# Side-chain swaps in a nanobody against a four-helix bundle

The target is a bacterial four-helix bundle protein. Its site combines a hydrophobic patch on the C-terminal helix with the nearby N-terminus and a lysine-bearing loop. The binder is a 118-residue nanobody.

Target sequence: MIKDVTDLEIYNLALELLNPVYKLANLIPQDHRKLKYQLIDAAEKIAPIIAEGFGKKKAPREFCRFLSMALGSSDEIITHIRQVKIVSQNYQRIKAEDCDLLIEKYKILSKRINKLLSSWQRFS

Starting nanobody: EVQLVESGGGLVQPGGSLTLSCAASGSTGSIDLMAWYRQAPGKKRELVAGITYEGNAAYADSVKGRFTISRDNAKNSVYLQMNSLRAEDTAVYYCAVFSMRDGPGWHWGQGTLVTVSS

Structure prediction before any mutation:
């Protein structure tokens, strides 16, 4: 029995990915500051959304709703990092391979959130 | 590591009843969801019934009203009462638990054969 959301692998992974996001975001130039803040905002939402869903898991439908929202945020981040990769074509401080590595990490997170979501949807 | 031991399968005539049992042991600290799946020859594995730690149960449409899932949280055990059995219920039945620790995923028992035949 999981009693605390900190035992939930996807929650911990969402938190672990924050530092890589902050490091990448700090390299985004001023004329792309909207992209910077959108990336940070999406990344910071994932763990709280998962925690709120976990607190409601007695109602499987509600748990699934919050997992779906977290999945959406994780997939959104992937698009933001692809935009950062485009910026890197004209801004050498951003390494395209760092974007690719972070994209792969969020793909793993999205896949794991989706596995939990799809397993619980049958009970909602 | 979670270990699952199923029992209760066998041969039964149409209209008969069976009770399947499954006990979970080992590292059970991440088990909130317990379920029974089945796989008939030539078919993909399908959910039969599942139950959360809190007692929320769900059933495949094909078994609603005939099958009842229950669990004993003190024993880490899950049960499937199967009534009004039909030939199409013939399958290997698998006990399953869903772990949220170390990557989301299902853990499976070895399966127990249920044959519904005259």

Every structure and every effect on binding here comes from computation, not experiment. Numbering runs sequentially along each chain. All swaps are in the nanobody, and each variant is compared with its parent, the best design so far.

## Phenylalanine in place of Thr28 and Gly29, valine in place of Ala35, glutamate in place of Phe98

In CDR1, Thr28 and Gly29 form backbone hydrogen bonds with the target's N-terminus, and Ala35 grazes target Phe123. In CDR3, Phe98 rests on target Leu116 and Ser119. How do these swaps alter the interaction?

Result: The predicted interaction is diminished, and the parent stays.

No reliable pose emerges. A charge beside target Leu116 may be costly, but the swaps' effects cannot be separated.

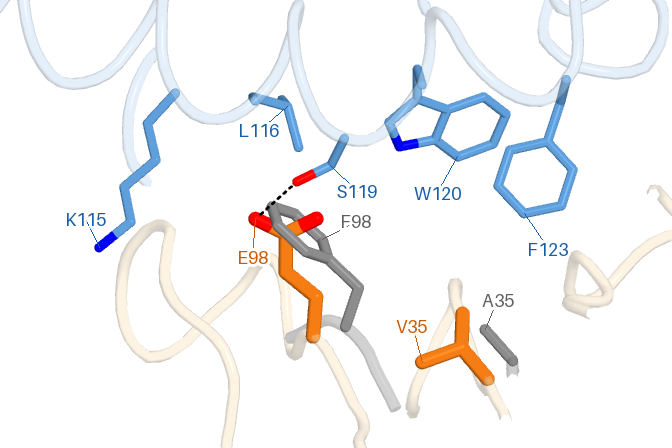
Glutamate in place of Phe98 and valine in place of Ala35 near target Leu116 and Phe123, with old side chains gray, new ones orange and target residues blue. These views use one predicted model apiece and draw its polar contacts as dashes; the text goes by what most predictions agree on, which may be fewer bonds.

## Phenylalanine in place of Ile31, lysine in place of Leu33, tyrosine in place of Phe98, histidine in place of Gly103

CDR1's Leu33 lies against target Trp120 and Phe123, and Phe98 against target Leu116. Ile31 and Gly103 skim target Met1 and Glu9, respectively. Does this set compromise binding?

Result: Yes, predicted binding falls sharply.

The variant has no convincing placement. Lysine's charge on the aromatic patch is one suspect among several.

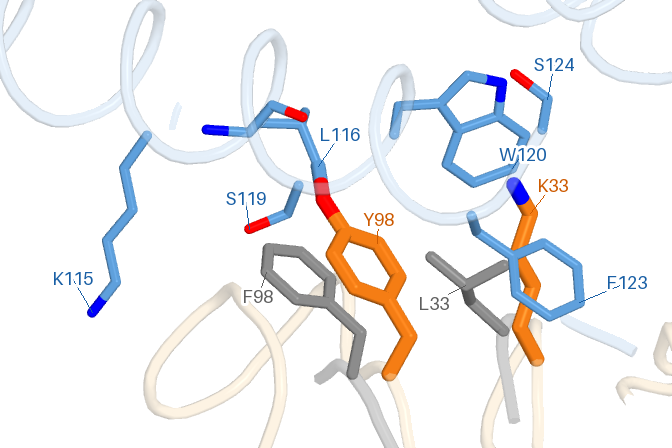
Tyrosine in place of Phe98 and lysine in place of Leu33, near target Leu116, Trp120 and Phe123.

## Aspartate in place of Ser30 and Gly105, phenylalanine in place of Asp32, arginine in place of Leu33

Ser30 touches target Ile2, Asp32 forms a salt bridge with target Lys57, and Leu33 covers the aromatic patch. Gly105 hardly reaches target Lys115. Is this variant a gain, a loss or neutral?

Result: A large predicted loss.

Its pose is unresolved. Charging position 33 could again be responsible, though any of the swaps might contribute.

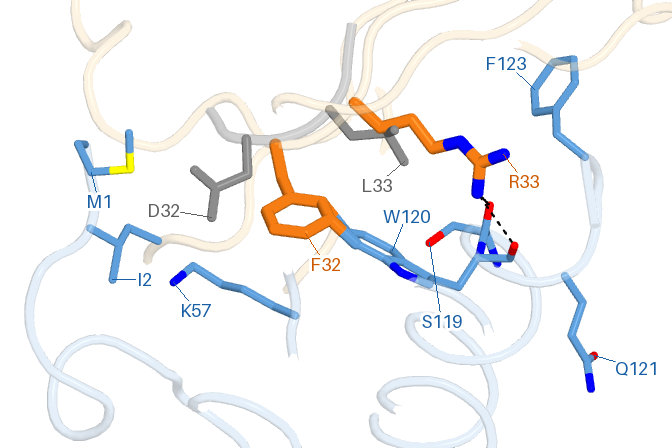
Arginine in place of Leu33 and phenylalanine in place of Asp32, near target Lys57, Trp120 and Phe123.

## Lysine in place of Thr52

Thr52, in CDR2, only brushes target Trp120. Is lysine a good idea or a bad one?

Result: Neither, really. Predicted binding holds steady, and the parent stays.

Lysine lies along target Trp120 and Phe123, hydrogen-bonding to the latter's backbone. Meanwhile, the nanobody's Glu54 loses its contacts with target Lys57 and Lys58, so gains and losses may cancel.

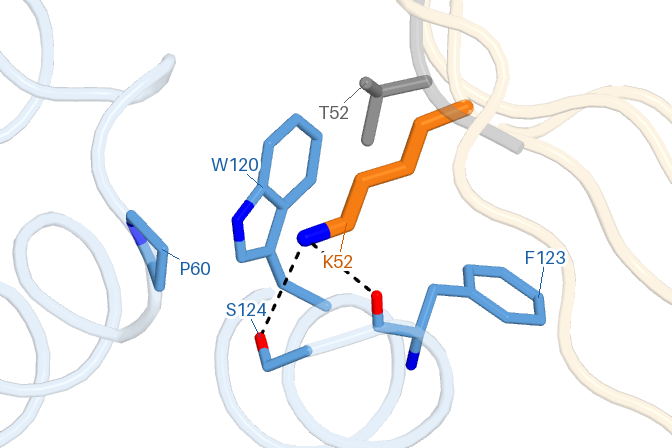
Lysine in place of Thr52, near target Trp120 and Phe123.

## Leucine in place of Tyr53

CDR2's Tyr53 leans on target Met1. Would leucine compromise the nanobody's hold?

Result: Yes, the hold is predicted to weaken greatly.

No dependable pose is found. Leucine is hydrophobic too, which suggests that tyrosine's broad ring or hydroxyl matters here.

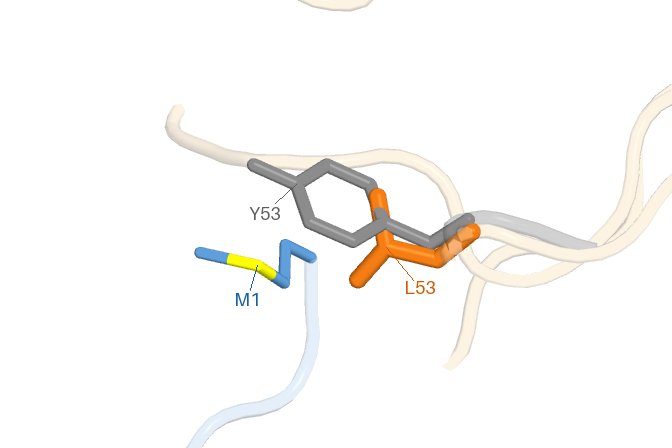
Leucine in place of Tyr53 beside target Met1, overlaid on the parent's pose.

## Glutamine in place of Glu54

CDR2's Glu54 makes a salt bridge with target Lys57 and touches target Lys58. Does glutamine make the nanobody stick better?

Result: No, computed binding is far worse.

The pose is uncertain, but glutamine keeps glutamate's size while removing its charge, so attraction to the lysines is probably important.

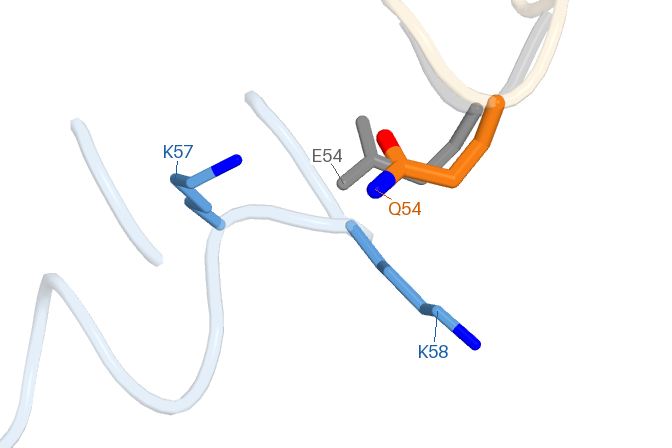
Glutamine in place of Glu54 near target Lys57 and Lys58, overlaid on the parent's pose.

## Histidine in place of Met100

CDR3's Met100 nestles among target Ile2, Leu8, Leu116 and Trp120, with a backbone hydrogen bond to target Glu9. What does histidine do to the interaction?

Result: The modelled interaction is greatly diminished.

No trustworthy structure results. A rigid, polar ring likely suits this greasy pocket less well than flexible methionine.

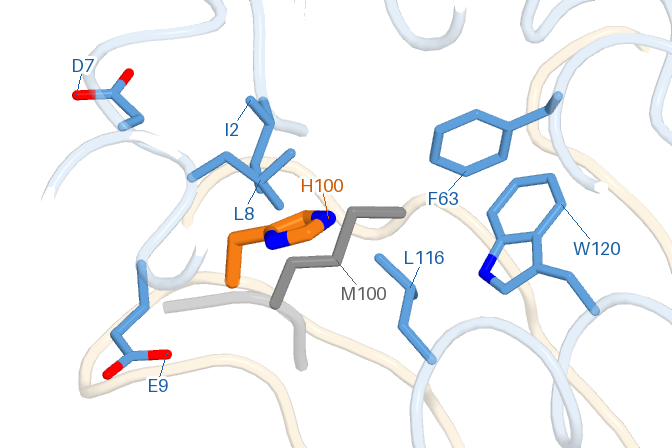
Histidine in place of Met100 among target Ile2, Leu8, Leu116 and Trp120, overlaid on the parent's pose.

## Serine in place of Asp102

Asp102, in CDR3, makes glancing contact with target Glu9. Does serine compromise binding?

Result: No, it is a predicted improvement, and this variant becomes the parent.

Serine also just grazes Glu9, but may relieve repulsion between the acids. The nanobody's Met100 gains contact with target Lys57 and Phe63, although its backbone bond and the salt bridge from nanobody Asp32 disappear.

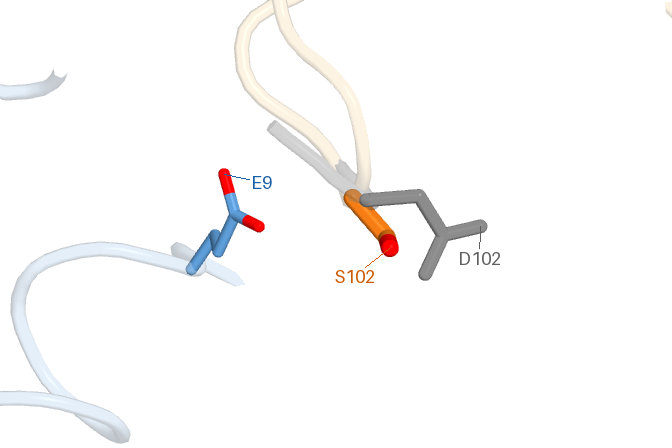
Serine in place of Asp102, beside target Glu9.

## Methionine in place of Ala58

CDR2's Ala58 sits against target Phe123. Is methionine a gain, a loss or neutral?

Result: A predicted loss.

Methionine meets the same ring and finds no new partner, suggesting that extra bulk is hard to accommodate.

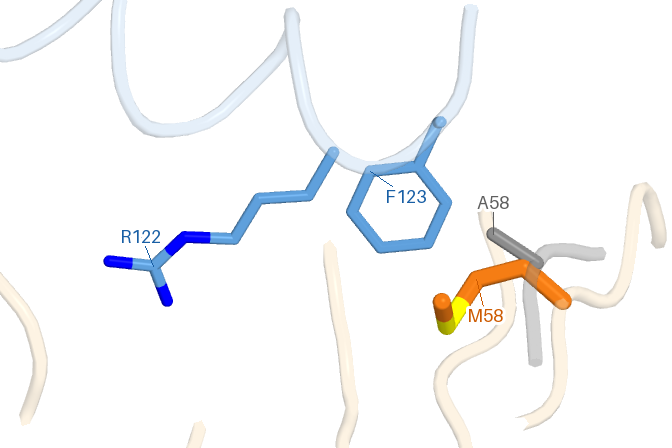
Methionine in place of Ala58, near target Arg122 and Phe123.

## Tyrosine in place of Met100

Met100 now contacts target Leu8, Lys57, Phe63, Leu116 and Trp120. Is tyrosine a good idea?

Result: A bad idea; predicted binding drops steeply.

The complex cannot be modelled with confidence. As with histidine, a stiff ring carrying a polar group seems to fit poorly.

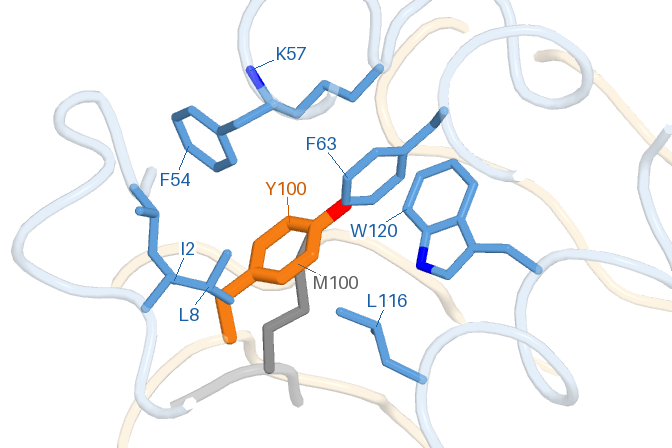
Tyrosine in place of Met100, among target Leu8, Phe63, Leu116 and Trp120.

## Tryptophan in place of Leu33

Leu33 fits against target Ser119, Trp120 and Phe123. Would tryptophan loosen the hold?

Result: Yes, the expected hold is much weaker.

There is no clear pose. Since tryptophan is also hydrophobic, crowding is a plausible cause.

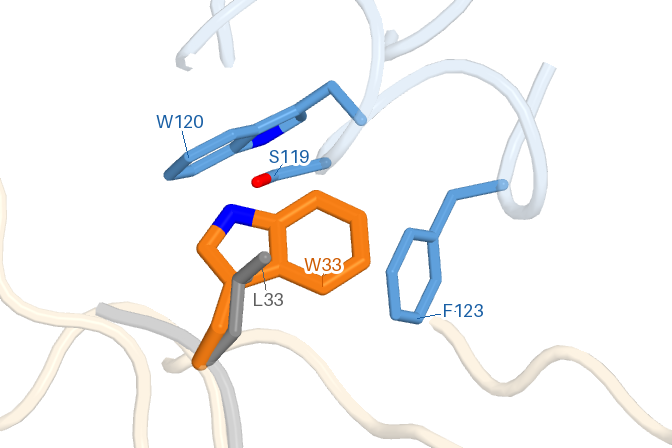
Tryptophan in place of Leu33 near target Ser119, Trp120 and Phe123, overlaid on the parent's pose.

## Glycine in place of Pro104

CDR3's Pro104 rests on target Leu116. Does glycine help the nanobody stick?

Result: Yes, predicted binding improves, and glycine joins Ser102 in the parent.

Glycine has no lasting target contact, but nanobody Met100 now reaches target Phe54, and Ser102 settles against target Glu9. Removing proline's backbone constraint may let the loop seat better.

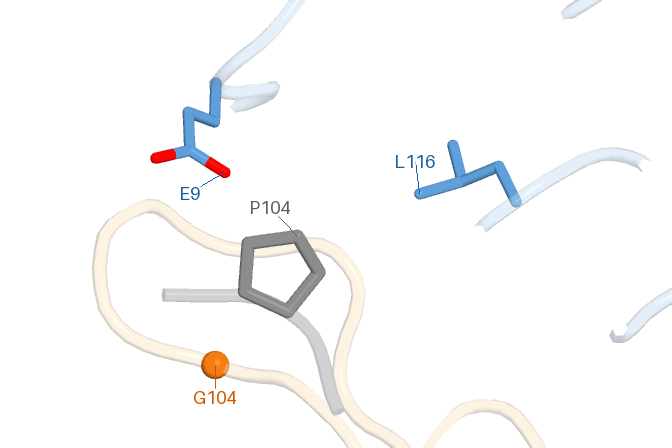
Glycine in place of Pro104, with target Glu9 and Leu116.

## Valine in place of Leu33, asparagine in place of Glu54, histidine in place of Ser102, isoleucine in place of Trp106

Leu33 covers the aromatic patch, Glu54 pairs with target Lys57, Ser102 touches target Glu9, and Trp106 hydrogen-bonds to target Ser119. How does the interaction respond?

Result: It is predicted to be severely diminished.

No credible pose remains. Losing Glu54's charge was costly alone, but a shorter side chain at 33 or the missing tryptophan could also matter.

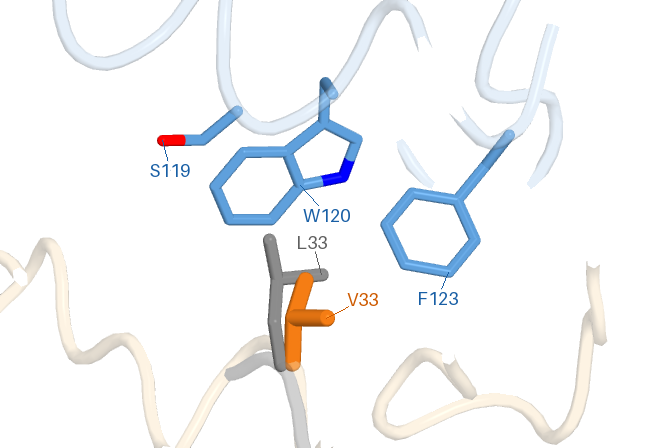
Valine in place of Leu33 near target Trp120 and Phe123, overlaid on the parent's pose.

## Isoleucine in place of Thr28

In this parent, CDR1's Thr28 has no persistent target contact. Does isoleucine compromise binding?

Result: No, predicted binding roughly matches the parent, which stays.

Isoleucine finds no steady partner either, which probably explains the tolerance.

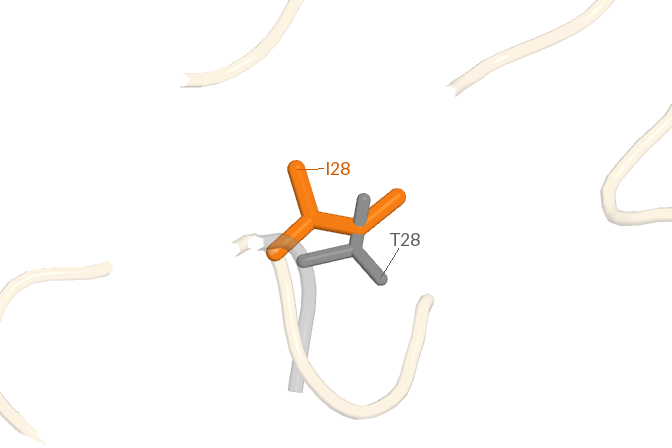
Isoleucine in place of Thr28, with no target residue close enough to draw.

## Tryptophan in place of Ala58

Ala58 still abuts target Phe123. Is tryptophan a gain, a loss or neutral?

Result: A large computed loss.

Tryptophan touches target Arg122 and Phe123 and hydrogen-bonds to the arginine's backbone, while nanobody Met100 loses target Phe54. As with methionine here, bulk may disturb the fit, outweighing any added contacts.

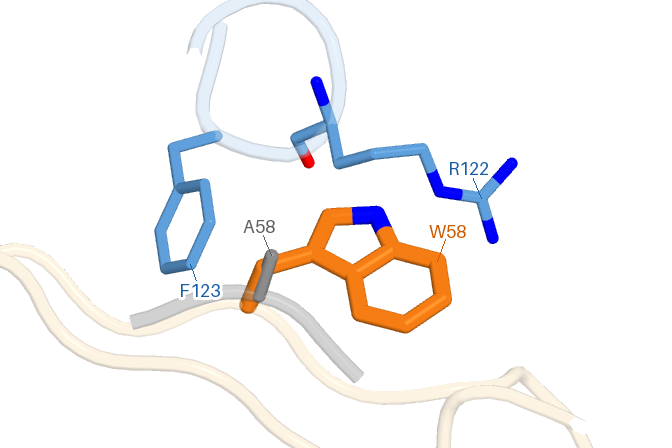
Tryptophan in place of Ala58, near target Arg122 and Phe123.

## Valine in place of Asn56, threonine in place of Ala57, serine in place of Gly103, aspartate in place of Gly104

In CDR2, Asn56 meets target Pro60 and Ala57 skims target Phe123. In CDR3, Gly103 brushes target Glu9 and Gly104 has no stable partner. Good idea or bad?

Result: Good idea; predicted affinity rises, and all four swaps enter the parent.

Val56 offers target Pro60 a nonpolar surface, and Ser103 reaches target Arg112. Thr57 and Asp104 add no contacts. Elsewhere in the nanobody, Ser30 hydrogen-bonds to target Met1's backbone and Arg101 gains a salt bridge with target Asp7, while Ser102 eases off target Glu9. The loops may sit better, but no single swap can take the credit.

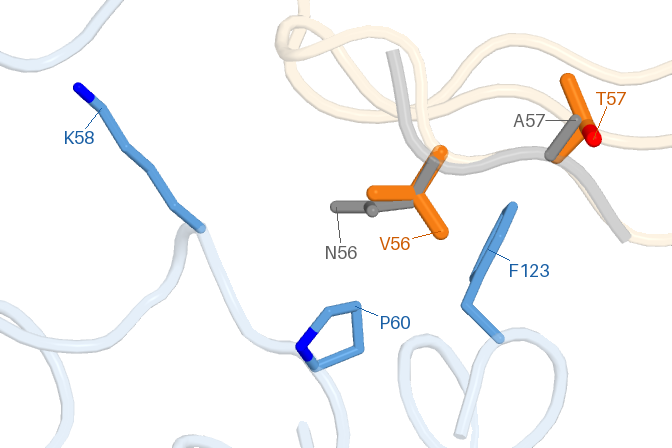
Valine in place of Asn56 and threonine in place of Ala57, near target Lys58, Pro60 and Phe123.

## Serine in place of Phe98

Phe98 now spreads across target Lys115, Leu116, Ser119 and Trp120. Would serine compromise the hold?

Result: Unlikely; the modelled hold is about the same, and the parent keeps Phe98.

Serine only grazes target Ser119. Nanobody Ser30 lets go of the target's N-terminus, while Gly29 gains a backbone bond there. The contacts do not explain why losing the ring costs so little.

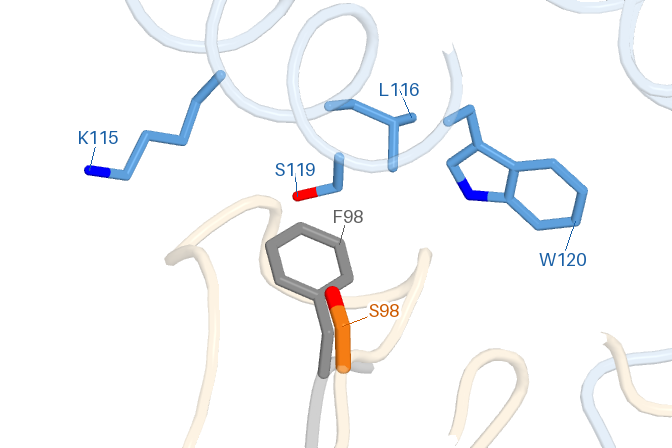
Serine in place of Phe98, near target Lys115, Leu116, Ser119 and Trp120.

## Isoleucine in place of Ser30 and Met100, asparagine in place of Val56, serine in place of Ala58

Ser30 hydrogen-bonds to the backbone of target Met1 and Ile2, and Met100 fills the pocket. Val56 and Ala58 touch target Pro60 and Phe123, respectively. Does this combination stick better?

Result: No, predicted binding is worse.

Asn56 and Ser58 keep those partners, Ser58 adds a bond to target Arg122's backbone, and nanobody Asp32 regains its salt bridge. However, Ile30 loses the N-terminus and Ile100 misses target Ile2 and Phe63. These losses may dominate, though neither is tested alone.

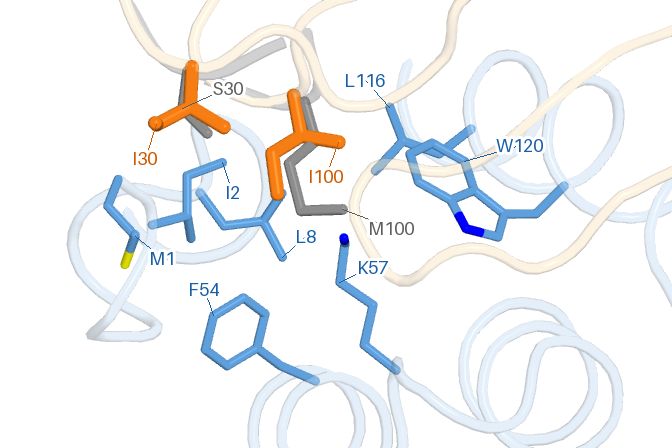
Isoleucine in place of Met100 and Ser30, near target Met1, Ile2, Leu8 and Trp120.

## The best design and what this target wants

The best design carries Val56, Thr57, Ser102, Ser103 and Asp104. It is predicted to bind far better than the start, with moderate confidence in the modelled interface.

Final nanobody: EVQLVESGGGLVQPGGSLTLSCAASGSTGSIDLMAWYRQAPGKKRELVAGITYEGVTAYADSVKGRFTISRDNAKNSVYLQMNSLRAEDTAVYYCAVFSMRSSDGWHWGQGTLVTVSS

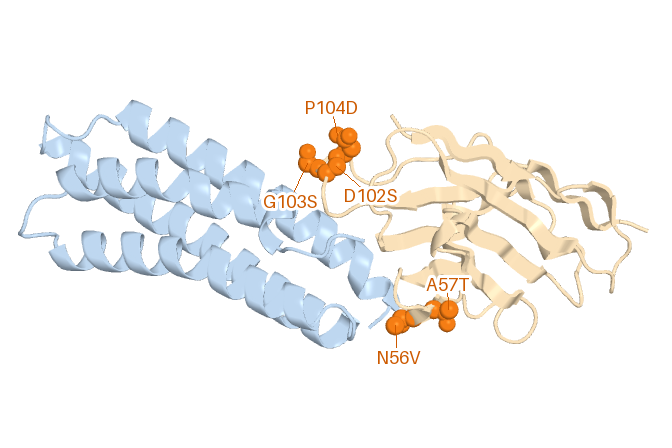
The final complex, with the target pale blue, the nanobody pale orange and side chains that differ from the start as orange spheres.

The predictions favor flexible methionine at nanobody position 100 for the hydrophobic pocket, and leucine at 33 against target Trp120 and Phe123. Around that core, they favor tyrosine at 53 on target Met1, negatively charged glutamate at 54 beside target Lys57, and small alanine at 58. Polar links from the nanobody's Ser30, Tyr37, Arg101 and Trp106 complete the modelled interface, though none is tested alone.

In CDR3, the predictions prefer serine to aspartate at 102 and a backbone free of proline at 104, while Phe98 can give way to serine despite its broad contact. They argue against polar rings at 100, bulk at 33 or 58, trading away the ring at 53, neutralizing 54 and, less certainly, placing a positive charge at 33.